# Fitting an antibody to a Bacillus DUF6877 protein

A tryptophan on a helix is the most distinctive residue of this site, offering a broad aromatic face among arginines, glutamines and tyrosines. It belongs to the target, a DUF6877 family protein from Bacillus, of which the sequence here may be one domain. The binder is an antibody Fv.

Target sequence: DKKSTQGSRKLQKQHLLIFEQNSYLKEKSENMDELNKIAHLLPFEVLTDIKSRLTDWIASGGSWDDPYIKQQFRYAKRVAERMEEMKNDKH

Starting design: VH: QVQLVQSGAEVKKPGASVKVSCKAFGYTFTDGLMHWVRQAPGQGLEWVGWIEPDSGRTNYAQKFQGRVTMTRDTSISTAYMELSRLRSDDTAVYYCARGGDDTYGLAIWGQGTMVTVSS VL: DIQMTQSPSSVSASVGDRVTIACRASESLGFNLNWYQQRPGKAPQLLIYAINFLESGVPSRFSGSGSGTDFTLTINSLQPEDFATYYCQQGKKYPWTFGGGTKLEIK

A model of the two together, with the target as the first chain:
């Protein structure tokens, strides 16, 4: 199962490390892009709170794939929708 | 229908341990935190902690550090809370609860498990 | 820990009345303020989240307001099923903490 010569294993490790870094950066960028699309619709306190919750979760060893992260985005979307409803109701 | 079903009432002596179970139905168990909250008879609500079912990571209120252990078995969609070195003031109803899909608030609660600690 | 103070601890009211329940936090909560209703012998039920968002299925006679450290739950035109205990809860910092509760009793 191992594709093993000394040189081949070093190249595979290096390629895997680069791939993992690129995947991490893409995943972070995709999640932040989703939040950024609605950030202008959110009260400042909500946006700040969500960013803090995301940062704390990742810093504590959590993953961007975790259901906790998805819930934060659903909450943000719900608040944004409510803020739009309130803006329309003022007219 | 989303539902949390807890194990039955327990009577324990001081110094013993109790393990309460909470089985989830109607949703993907690993989708979100499971919280535990207790309520002594005639008293208010007190947060005990949470478990993240996917990873098993936990966060406990400092008051319970060293006495509470939260675990889960994802194969049967069940969370557990174990409280050791029980005292009479641990007598309470223990609830499991989780947030809704789009809310931080605890939208879904188990029915509660009465734990009575008496000599 | 964030301390949550509810007032009054109990209130006596009649069907049809308007009731307000106050909740004060020891520090600013942003939107991290929730309200629960607990009927005797039952688990709490989420009523309002994020200050003023009604949970699904909650009647429109319930409303929430406030900001910073001061929050209010208002019940318009009380119904018989509204006689229960109400708790505010902060979700900003762990440990999550609840107010001491307000028992709403029939007059």
């Amino acid at each position: 199962d191992k594709k093993s010569t000394q040189g081949s294993r070093k190249l595979q490790k290096q390629h895997l490390l680069i791939f993992e870094q690129n995947s991490y950066l893409k995943e972070k960028s995709e999640n932040m892009d989703e939040l950024n699309k609605i950030a202008h619709l959110l009260p400042f306190e909500v946006l700040t709170d969500i960013k803090s919750r995301l940062t704390d979760w990742i810093a504590s060893g959590g993953s961007w794939d975790d259901p906790y992260i998805k819930q934060q985005f659903r909450y943000a979307k719900r608040v944004a929708e409510r803020m739009e409803e309130m803006k329309n109701d003022k007219h | 229908q989303v539902q949390l079903v807890q194990s039955g009432a327990e009577v324990k002596k001081p110094g013993a341990s109790v393990k309460v179970s909470c089985k989830a139905f109607g949703y993907t168990f690993t989708d979100g935190l499971m919280h535990w909250v207790r309520q002594a008879p005639g008293q208010g609500l007190e947060w005990v902690g949470w478990i993240e079912p996917d990873s098993g990571r936990t966060n406990y209120a400092q008051k319970f550090q060293g006495r509470v252990t939260m675990t889960r078995d994802t194969s049967i969609s069940t969370a557990y809370m174990e409280l050791s070195r029980l005292r009479s003031d641990d007598t309470a109803v223990y609830y499991c609860a989780r947030g809704g899909d789009d809310t931080y608030g605890l939208a879904i609660w188990g029915q509660g498990t009465m734990v009575t600690v008496s000599s | 820990d964030i301390q949550m103070t509810q007032s009054p601890s109990s209130v006596s009211a009649s069907v049809g009345d308007r009731v307000t329940i106050a909740c004060r936090a020891s520090e600013s909560l942003g939107f991290n303020l929730n309200w629960y209703q607990q009927r005797p012998g039952k688990a709490p039920q989420l009523l309002i989240y994020a200050i003023n968002f009604l949970e699904s299925g909650v009647p429109s006679r319930f409303s929430g307001s406030g900001s910073g450290t001061d929050f209010t739950l208002t019940i318009n035109s009380l119904q018989p099923e509204d006689f229960a205990t109400y708790y505010c809860q902060q979700g900003k910092k762990y440990p999550w903490t609840f107010g001491g509760g307000t028992k709403l009793e029939i007059k």

Every complex described here is a model, and every binding outcome is predicted rather than measured. Antibody residues are marked VH or VL and numbered sequentially along each chain, not by a standard antibody scheme. Each design is made from and compared with the current lead, which at first is the starting design.

## 1. VH R57Y

What happens when VH R57Y puts a tyrosine in place of an arginine in CDR-H2? Computed binding goes down. The arginine lies against target W57 and hydrogen-bonds to target S60, a double role suited to a long chain with a flat, polar tip. Tyrosine may be unable to do both, though the variant's pose is too uncertain to tell.

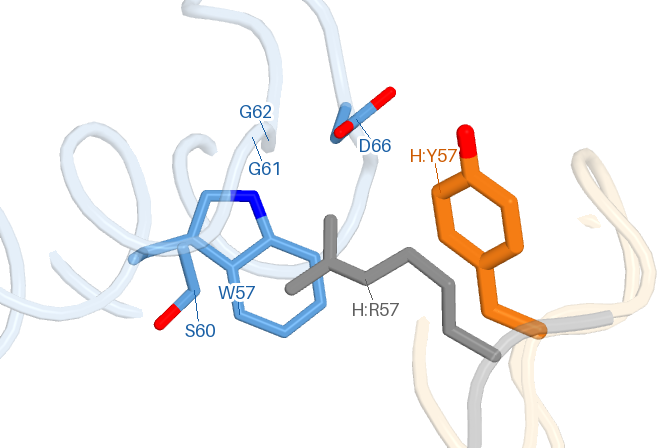
VH R57Y, with the old side chain in gray, the new one in orange, and target residues including W57, S60 and D66 in blue. Dashes in these pictures mark polar contacts in a single prediction; the text goes by what most predictions agree on, which may be fewer bonds.

## 2. VH R57H and VH Y104W

How does VH R57H fare alongside a larger ring in CDR-H3, VH Y104W? The pair is disfavored by the calculation. VH Y104 rests against target R53, Q72 and Y75 and hydrogen-bonds to R53 and Q72. Tryptophan lacks its hydroxyl, while histidine lacks arginine's reach. No reliable pose emerges, and either change could be responsible.

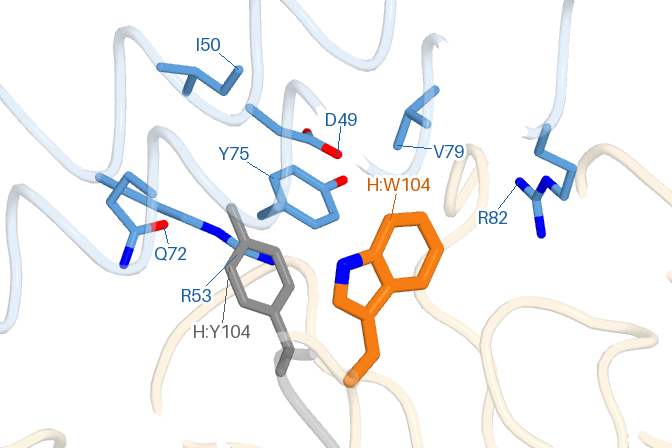
VH Y104W among target residues including R53, Q72 and Y75.

## 3. VL L54Q and VL K92D

What do VL L54Q in CDR-L2 and VL K92D in CDR-L3 do together? They are predicted to be deleterious. The leucine has no lasting contact with the target, and the lysine only grazes target R53. An aspartate near an arginine sounds attractive, but the variant cannot be placed with confidence, and the contacts leave the result unexplained.

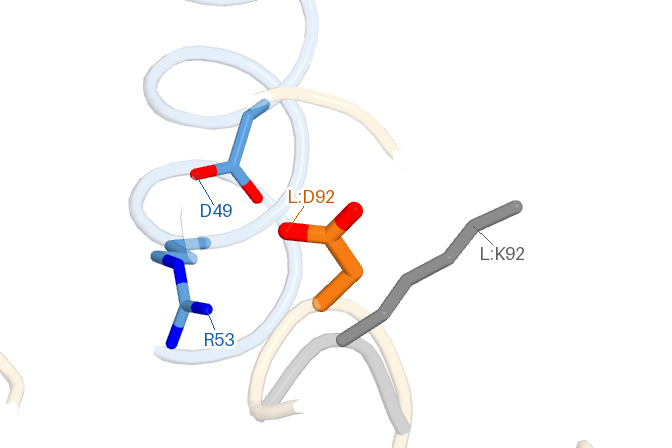
VL K92D shown with target D49 and R53.

## 4. VH G99S and VL F53Y

Does the antibody gain from the hydroxyl groups of VH G99S and VL F53Y? No, the combination is predicted to destabilize the complex. VH G99 makes no steady target contact, whereas VL F53 sits against target R78, V79 and R82. A hydroxyl might suit that patch of valine and arginine stems poorly, but the new geometry is uncertain and the serine could also matter.

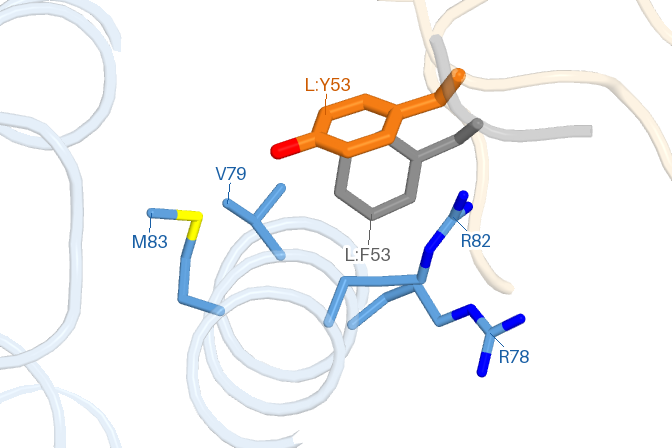
VL F53Y beside target R78, V79, R82 and M83.

## 5. VH R57Y and VL A50F

What if VH R57Y is paired with VL A50F in CDR-L2? This is predicted to be harmful. The small VL A50 touches target Y75, where a phenyl ring could either stack or crowd, and there is no dependable pose to say which. Because VH R57Y is disfavored alone, we learn only that the phenylalanine does not rescue it.

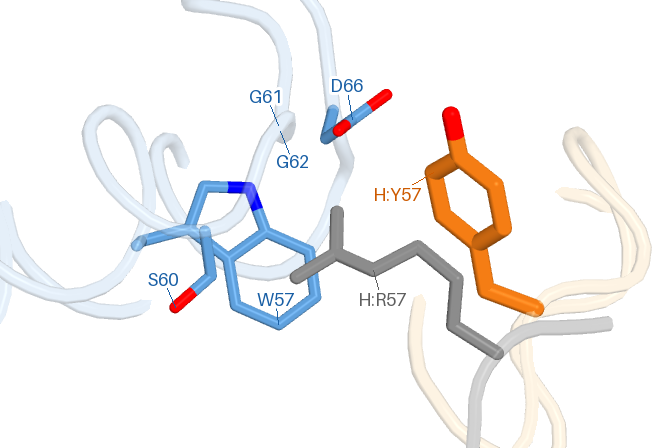
VH R57Y with target W57, S60, G61, G62 and D66.

## 6. VH L33F and VL F53L

Can leucine and phenylalanine trade places, through VH L33F and VL F53L? The calculation disfavors the trade. VH L33, in CDR-H1, nestles against target W57 and Y68, while VL F53 covers the patch around target V79. Both positions stay hydrophobic, which suggests that shape matters at one or both, although the new contacts are unresolved.

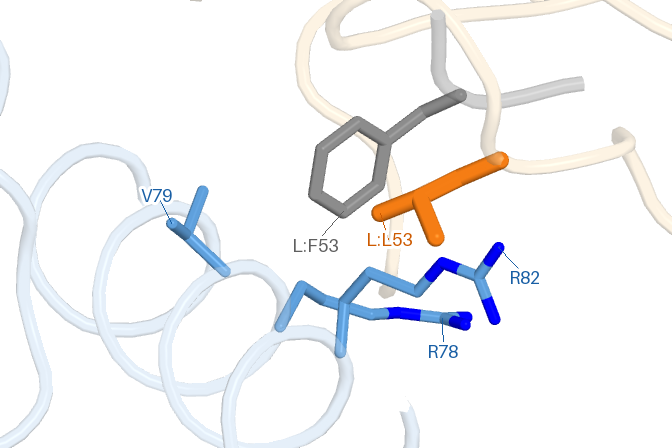
VL F53L next to target R78, V79 and R82.

## 7. VH R57S and VL Y49Q

How do the smaller polar side chains of VH R57S and VL Y49Q perform? Computed binding falls. VL Y49, a framework residue, hydrogen-bonds to target R78. Glutamine can form such bonds but lacks a rigid ring to position them, and serine is probably too short to cover target W57. Without a trustworthy pose, both explanations remain tentative.

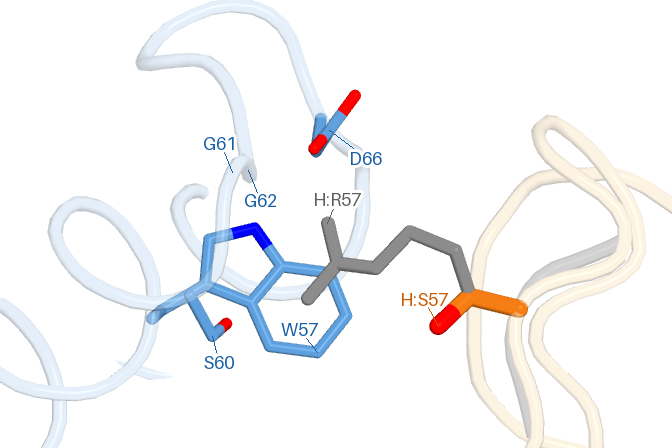
VH R57S, laid onto the earlier design's pose, with target residues including W57 and S60.

## 8. VH G99K

What does a long, positive side chain do in CDR-H3, with VH G99K alone? It is predicted to destabilize the complex. The glycine has no steady target contact to lose, so the lysine's bulk, its charge or its effect on the loop may be at fault. The model settles on no clear pose.

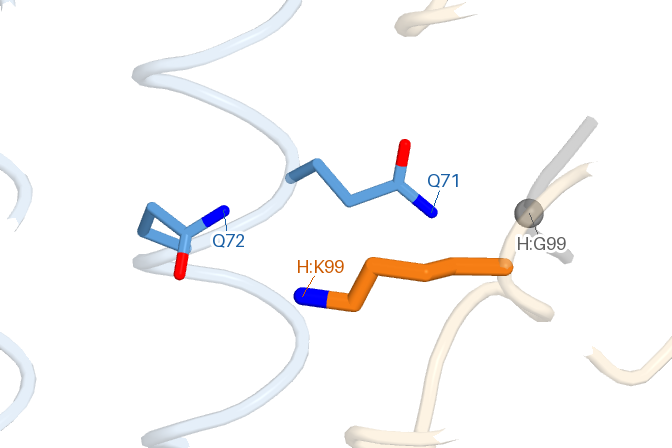
VH G99K shown with target Q71 and Q72.

## 9. VH R57M and VL K92H

Is it useful to shed positive charge through VH R57M and VL K92H? Together they are predicted to be deleterious. Methionine could plausibly lie on target W57, but it cannot donate arginine's hydrogen bond to target S60. VL K92 only brushes target R53, yet its replacement cannot be cleared of blame, and the variant's placement is uncertain.

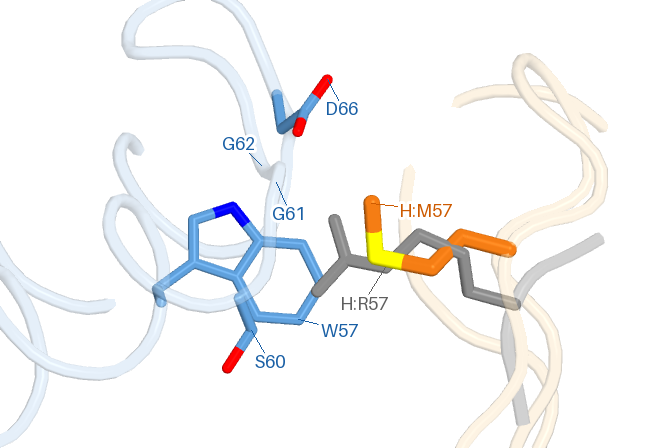
VH R57M near target residues including W57, S60 and D66.

## 10. VH G100Y and VL N32Q

What follows from enlarging two small residues with VH G100Y and VL N32Q? Computed binding drops. The backbone of VH G100 hydrogen-bonds to target Q71, and VL N32, in CDR-L1, bonds to target D49 and R53. Such bonds need precise spacing, which either change might upset, though no reliable pose confirms this.

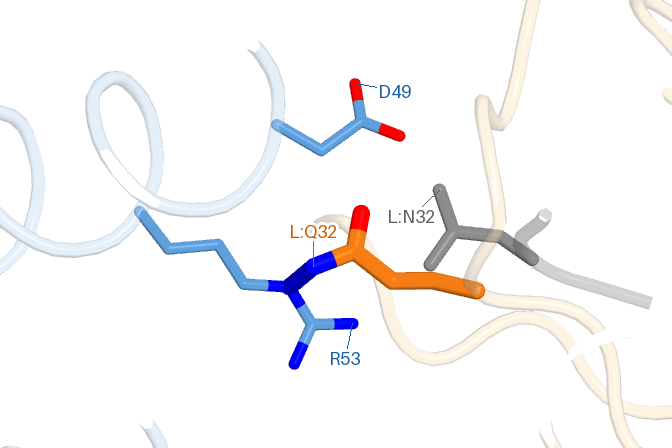
VL N32Q alongside target D49 and R53.

## 11. VH G99E

How does an acidic side chain fare in CDR-H3, with VH G99E? It is predicted to be beneficial, and this design becomes the current lead. Where glycine has no steady contact, glutamate hydrogen-bonds to target Q71, whose amide is a natural donor for a carboxylate. That bond apparently outweighs the loss of contact between VL A50 and target Y75. Since lysine is disfavored here, simply filling space seems insufficient.

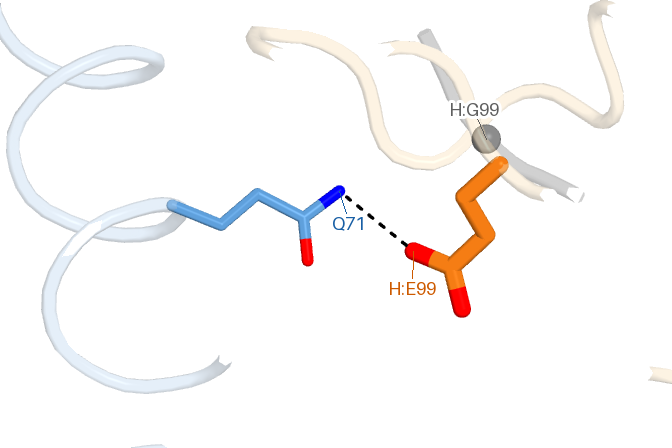
VH G99E with target Q71.

## 12. VH D31V and VH E99P

What about two nonpolar replacements, VH D31V in CDR-H1 and VH E99P? The pair is disfavored by the calculation. The aspartate only skims target P67, and valine does little more, skimming target P67 and R74. Proline stays near target Q71 but gives up the glutamate's hydrogen bond. That loss is a plausible cause, although the changes are not separated.

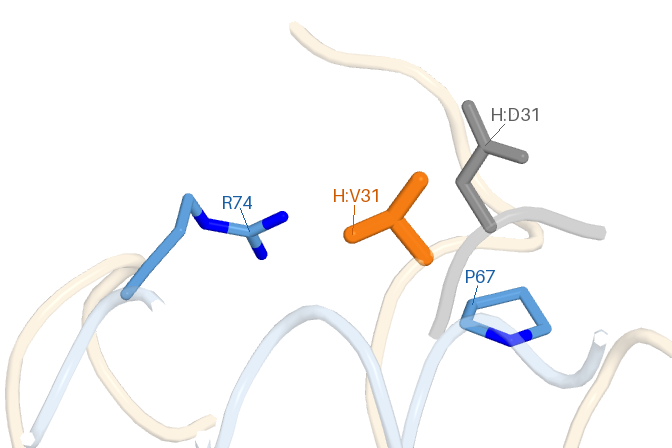
VH D31V near target P67 and R74.

## 13. VH Y104S and VL G91Y

Can a tyrosine move from CDR-H3 to CDR-L3, through VH Y104S and VL G91Y? Computed binding goes down sharply. Serine is too small to reproduce the packing of VH Y104 against target R53, Q72 and Y75. VL G91 lightly touches target R53 in the current lead, and a ring there may crowd it. The variant has no credible pose, so either or both could explain the fall.

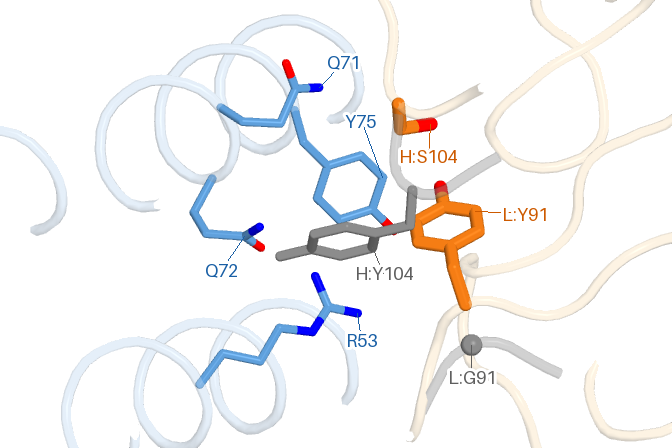
VH Y104S and VL G91Y with target R53, Q71, Q72 and Y75.

## 14. VH D54Y and VL F31Y

What comes of placing tyrosines in CDR-H2 and CDR-L1, with VH D54Y and VL F31Y? The calculation strongly favors them, and both enter the current lead. VH D54 sits close to the like charge of target D66, whereas its replacement is neutral and leans on target P67. VL Y31 keeps the phenylalanine's contacts with target P43 and V46.

Exchanging repulsion for ring-on-proline packing is an appealing explanation, but the gain belongs to the pair. It comes even though VH Y104 loses its hydrogen bond to target R53.

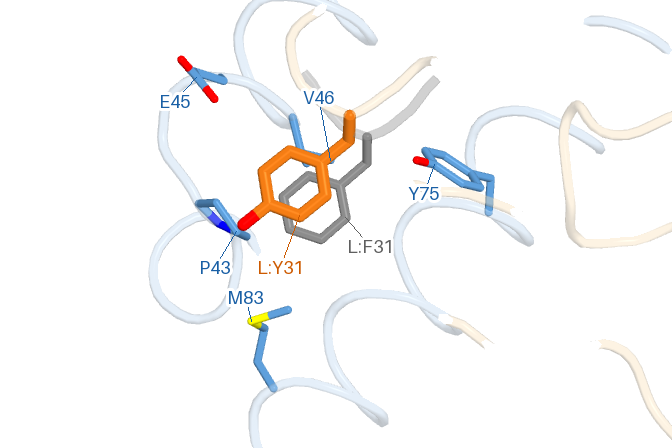
VL F31Y among target residues including P43, E45 and V46.

## 15. VL G91T

Does a small branched side chain, VL G91T, make a difference? It is predicted to be roughly neutral, and the current lead keeps glycine. In this comparison both residues hydrogen-bond to target R53 through the backbone, which may be why the added side chain matters little.

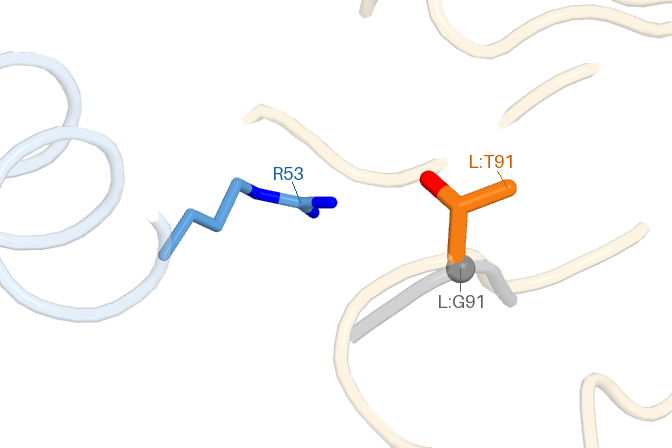
VL G91T beside target R53.

## 16. VL Y49R

What is the effect of a framework arginine, VL Y49R? It is predicted to be very harmful. A hydrogen bond to target R78 gives way to a positive charge beside that same arginine, so repulsion is the likely cause. VL N32 also loses its bond to target R53, and VL F53 its contact with target V79. New salt bridges, from VH D101 to target R74 and VH D102 to target R78, do not compensate.

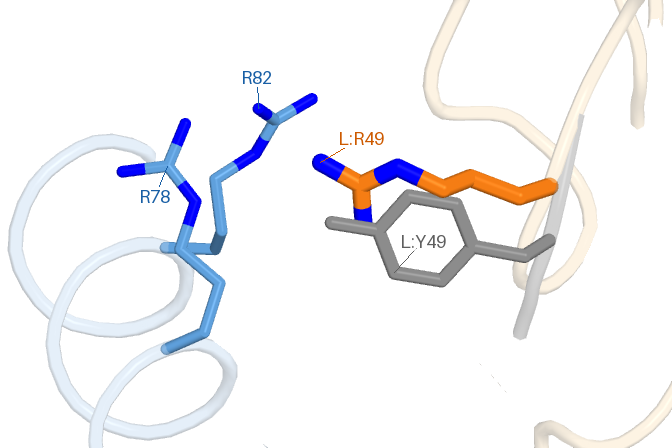
VL Y49R with target R78 and R82.

## 17. VH G32Y and VL Y31F

What if VH G32Y adds a ring to CDR-H1 while VL Y31F restores the earlier phenylalanine? Computed binding declines. VH G32 grazes target P67, and its replacement merely grazes target R74. VL F31 holds target P43 and V46 and adds E45, while VH D101 gains packing and a salt bridge with target R74. These contacts do not explain the decline, and neither change is isolated.

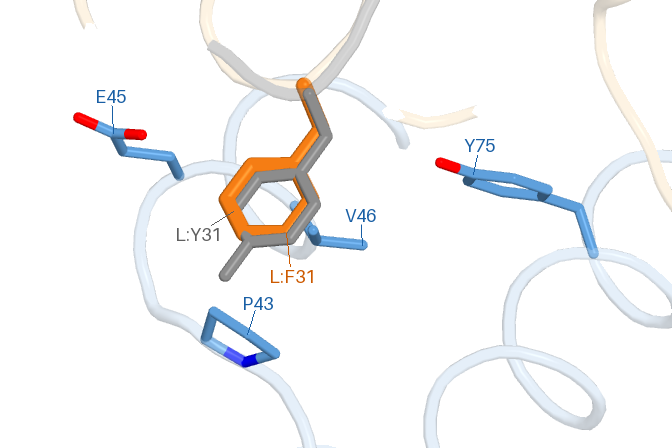
VL Y31F next to target P43, E45, V46 and Y75.

## 18. VH D31F and VH T103H

How do the rings of VH D31F in CDR-H1 and VH T103H in CDR-H3 fare? They are predicted to stabilize the complex, and both are kept. Phenylalanine rests against target P67, which the aspartate hardly reaches. Histidine retains the backbone hydrogen bond to target Q71 and adds contact with target Y75. Each lays a ring against a ring, so either may contribute.

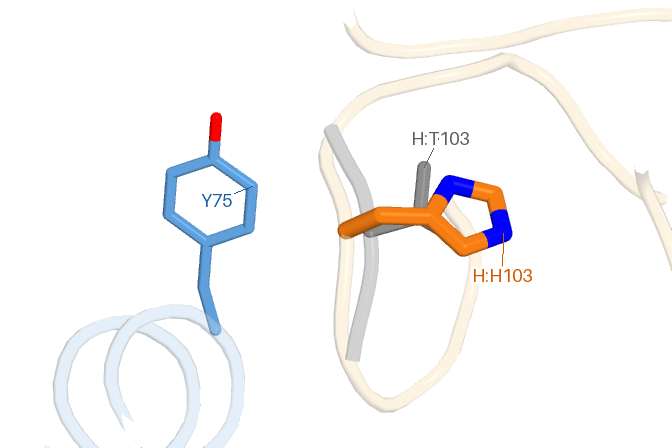
VH T103H beside target Y75.

## What this target wants from a binder

Design 18 is the best overall, strongly favored by the calculation over the start. It carries VH D31F, D54Y, G99E and T103H, together with VL F31Y.

Final design: VH: QVQLVQSGAEVKKPGASVKVSCKAFGYTFTFGLMHWVRQAPGQGLEWVGWIEPYSGRTNYAQKFQGRVTMTRDTSISTAYMELSRLRSDDTAVYYCAREGDDHYGLAIWGQGTMVTVSS VL: DIQMTQSPSSVSASVGDRVTIACRASESLGYNLNWYQQRPGKAPQLLIYAINFLESGVPSRFSGSGSGTDFTLTINSLQPEDFATYYCQQGKKYPWTFGGGTKLEIK

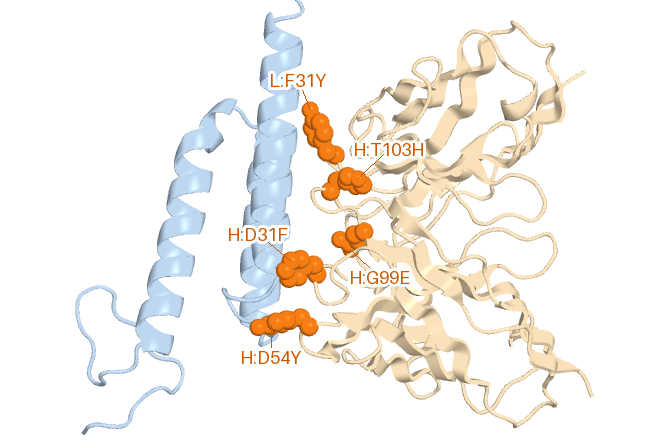
The whole final complex, with the target in pale blue, the binder in pale orange, and side chains that differ from the start as orange spheres.

Around target W57, the predictions favor keeping the cover formed by VH L33, W50, E52 and R57. Every design that replaces this arginine, which also bonds to target S60, is disfavored. Against target P67, they favor aromatic rings at VH 31 and VH 54 over aspartates, with the caution that each arrives alongside another change.

In CDR-H3, the clearest preference is for glutamate at VH 99, accepting a hydrogen bond from target Q71. The best design also keeps glycine at VH 100 and sets the rings of VH H103 and Y104 against target Y75. In VL, the favored arrangement has Y31 on target P43 and V46, a short amide at position 32 for target D49 and R53, Y49 bonding to target R78, and F53 over target V79. VL 91 accepts glycine or threonine.

The predictions argue against lysine at VH 99, against designs that replace VH Y104 or VL F53, and especially against a positive charge facing target R78. Overall, they favor rings that lie against the target's proline and aromatic residues, well-placed hydrogen-bond partners, and fewer like charges meeting across the interface.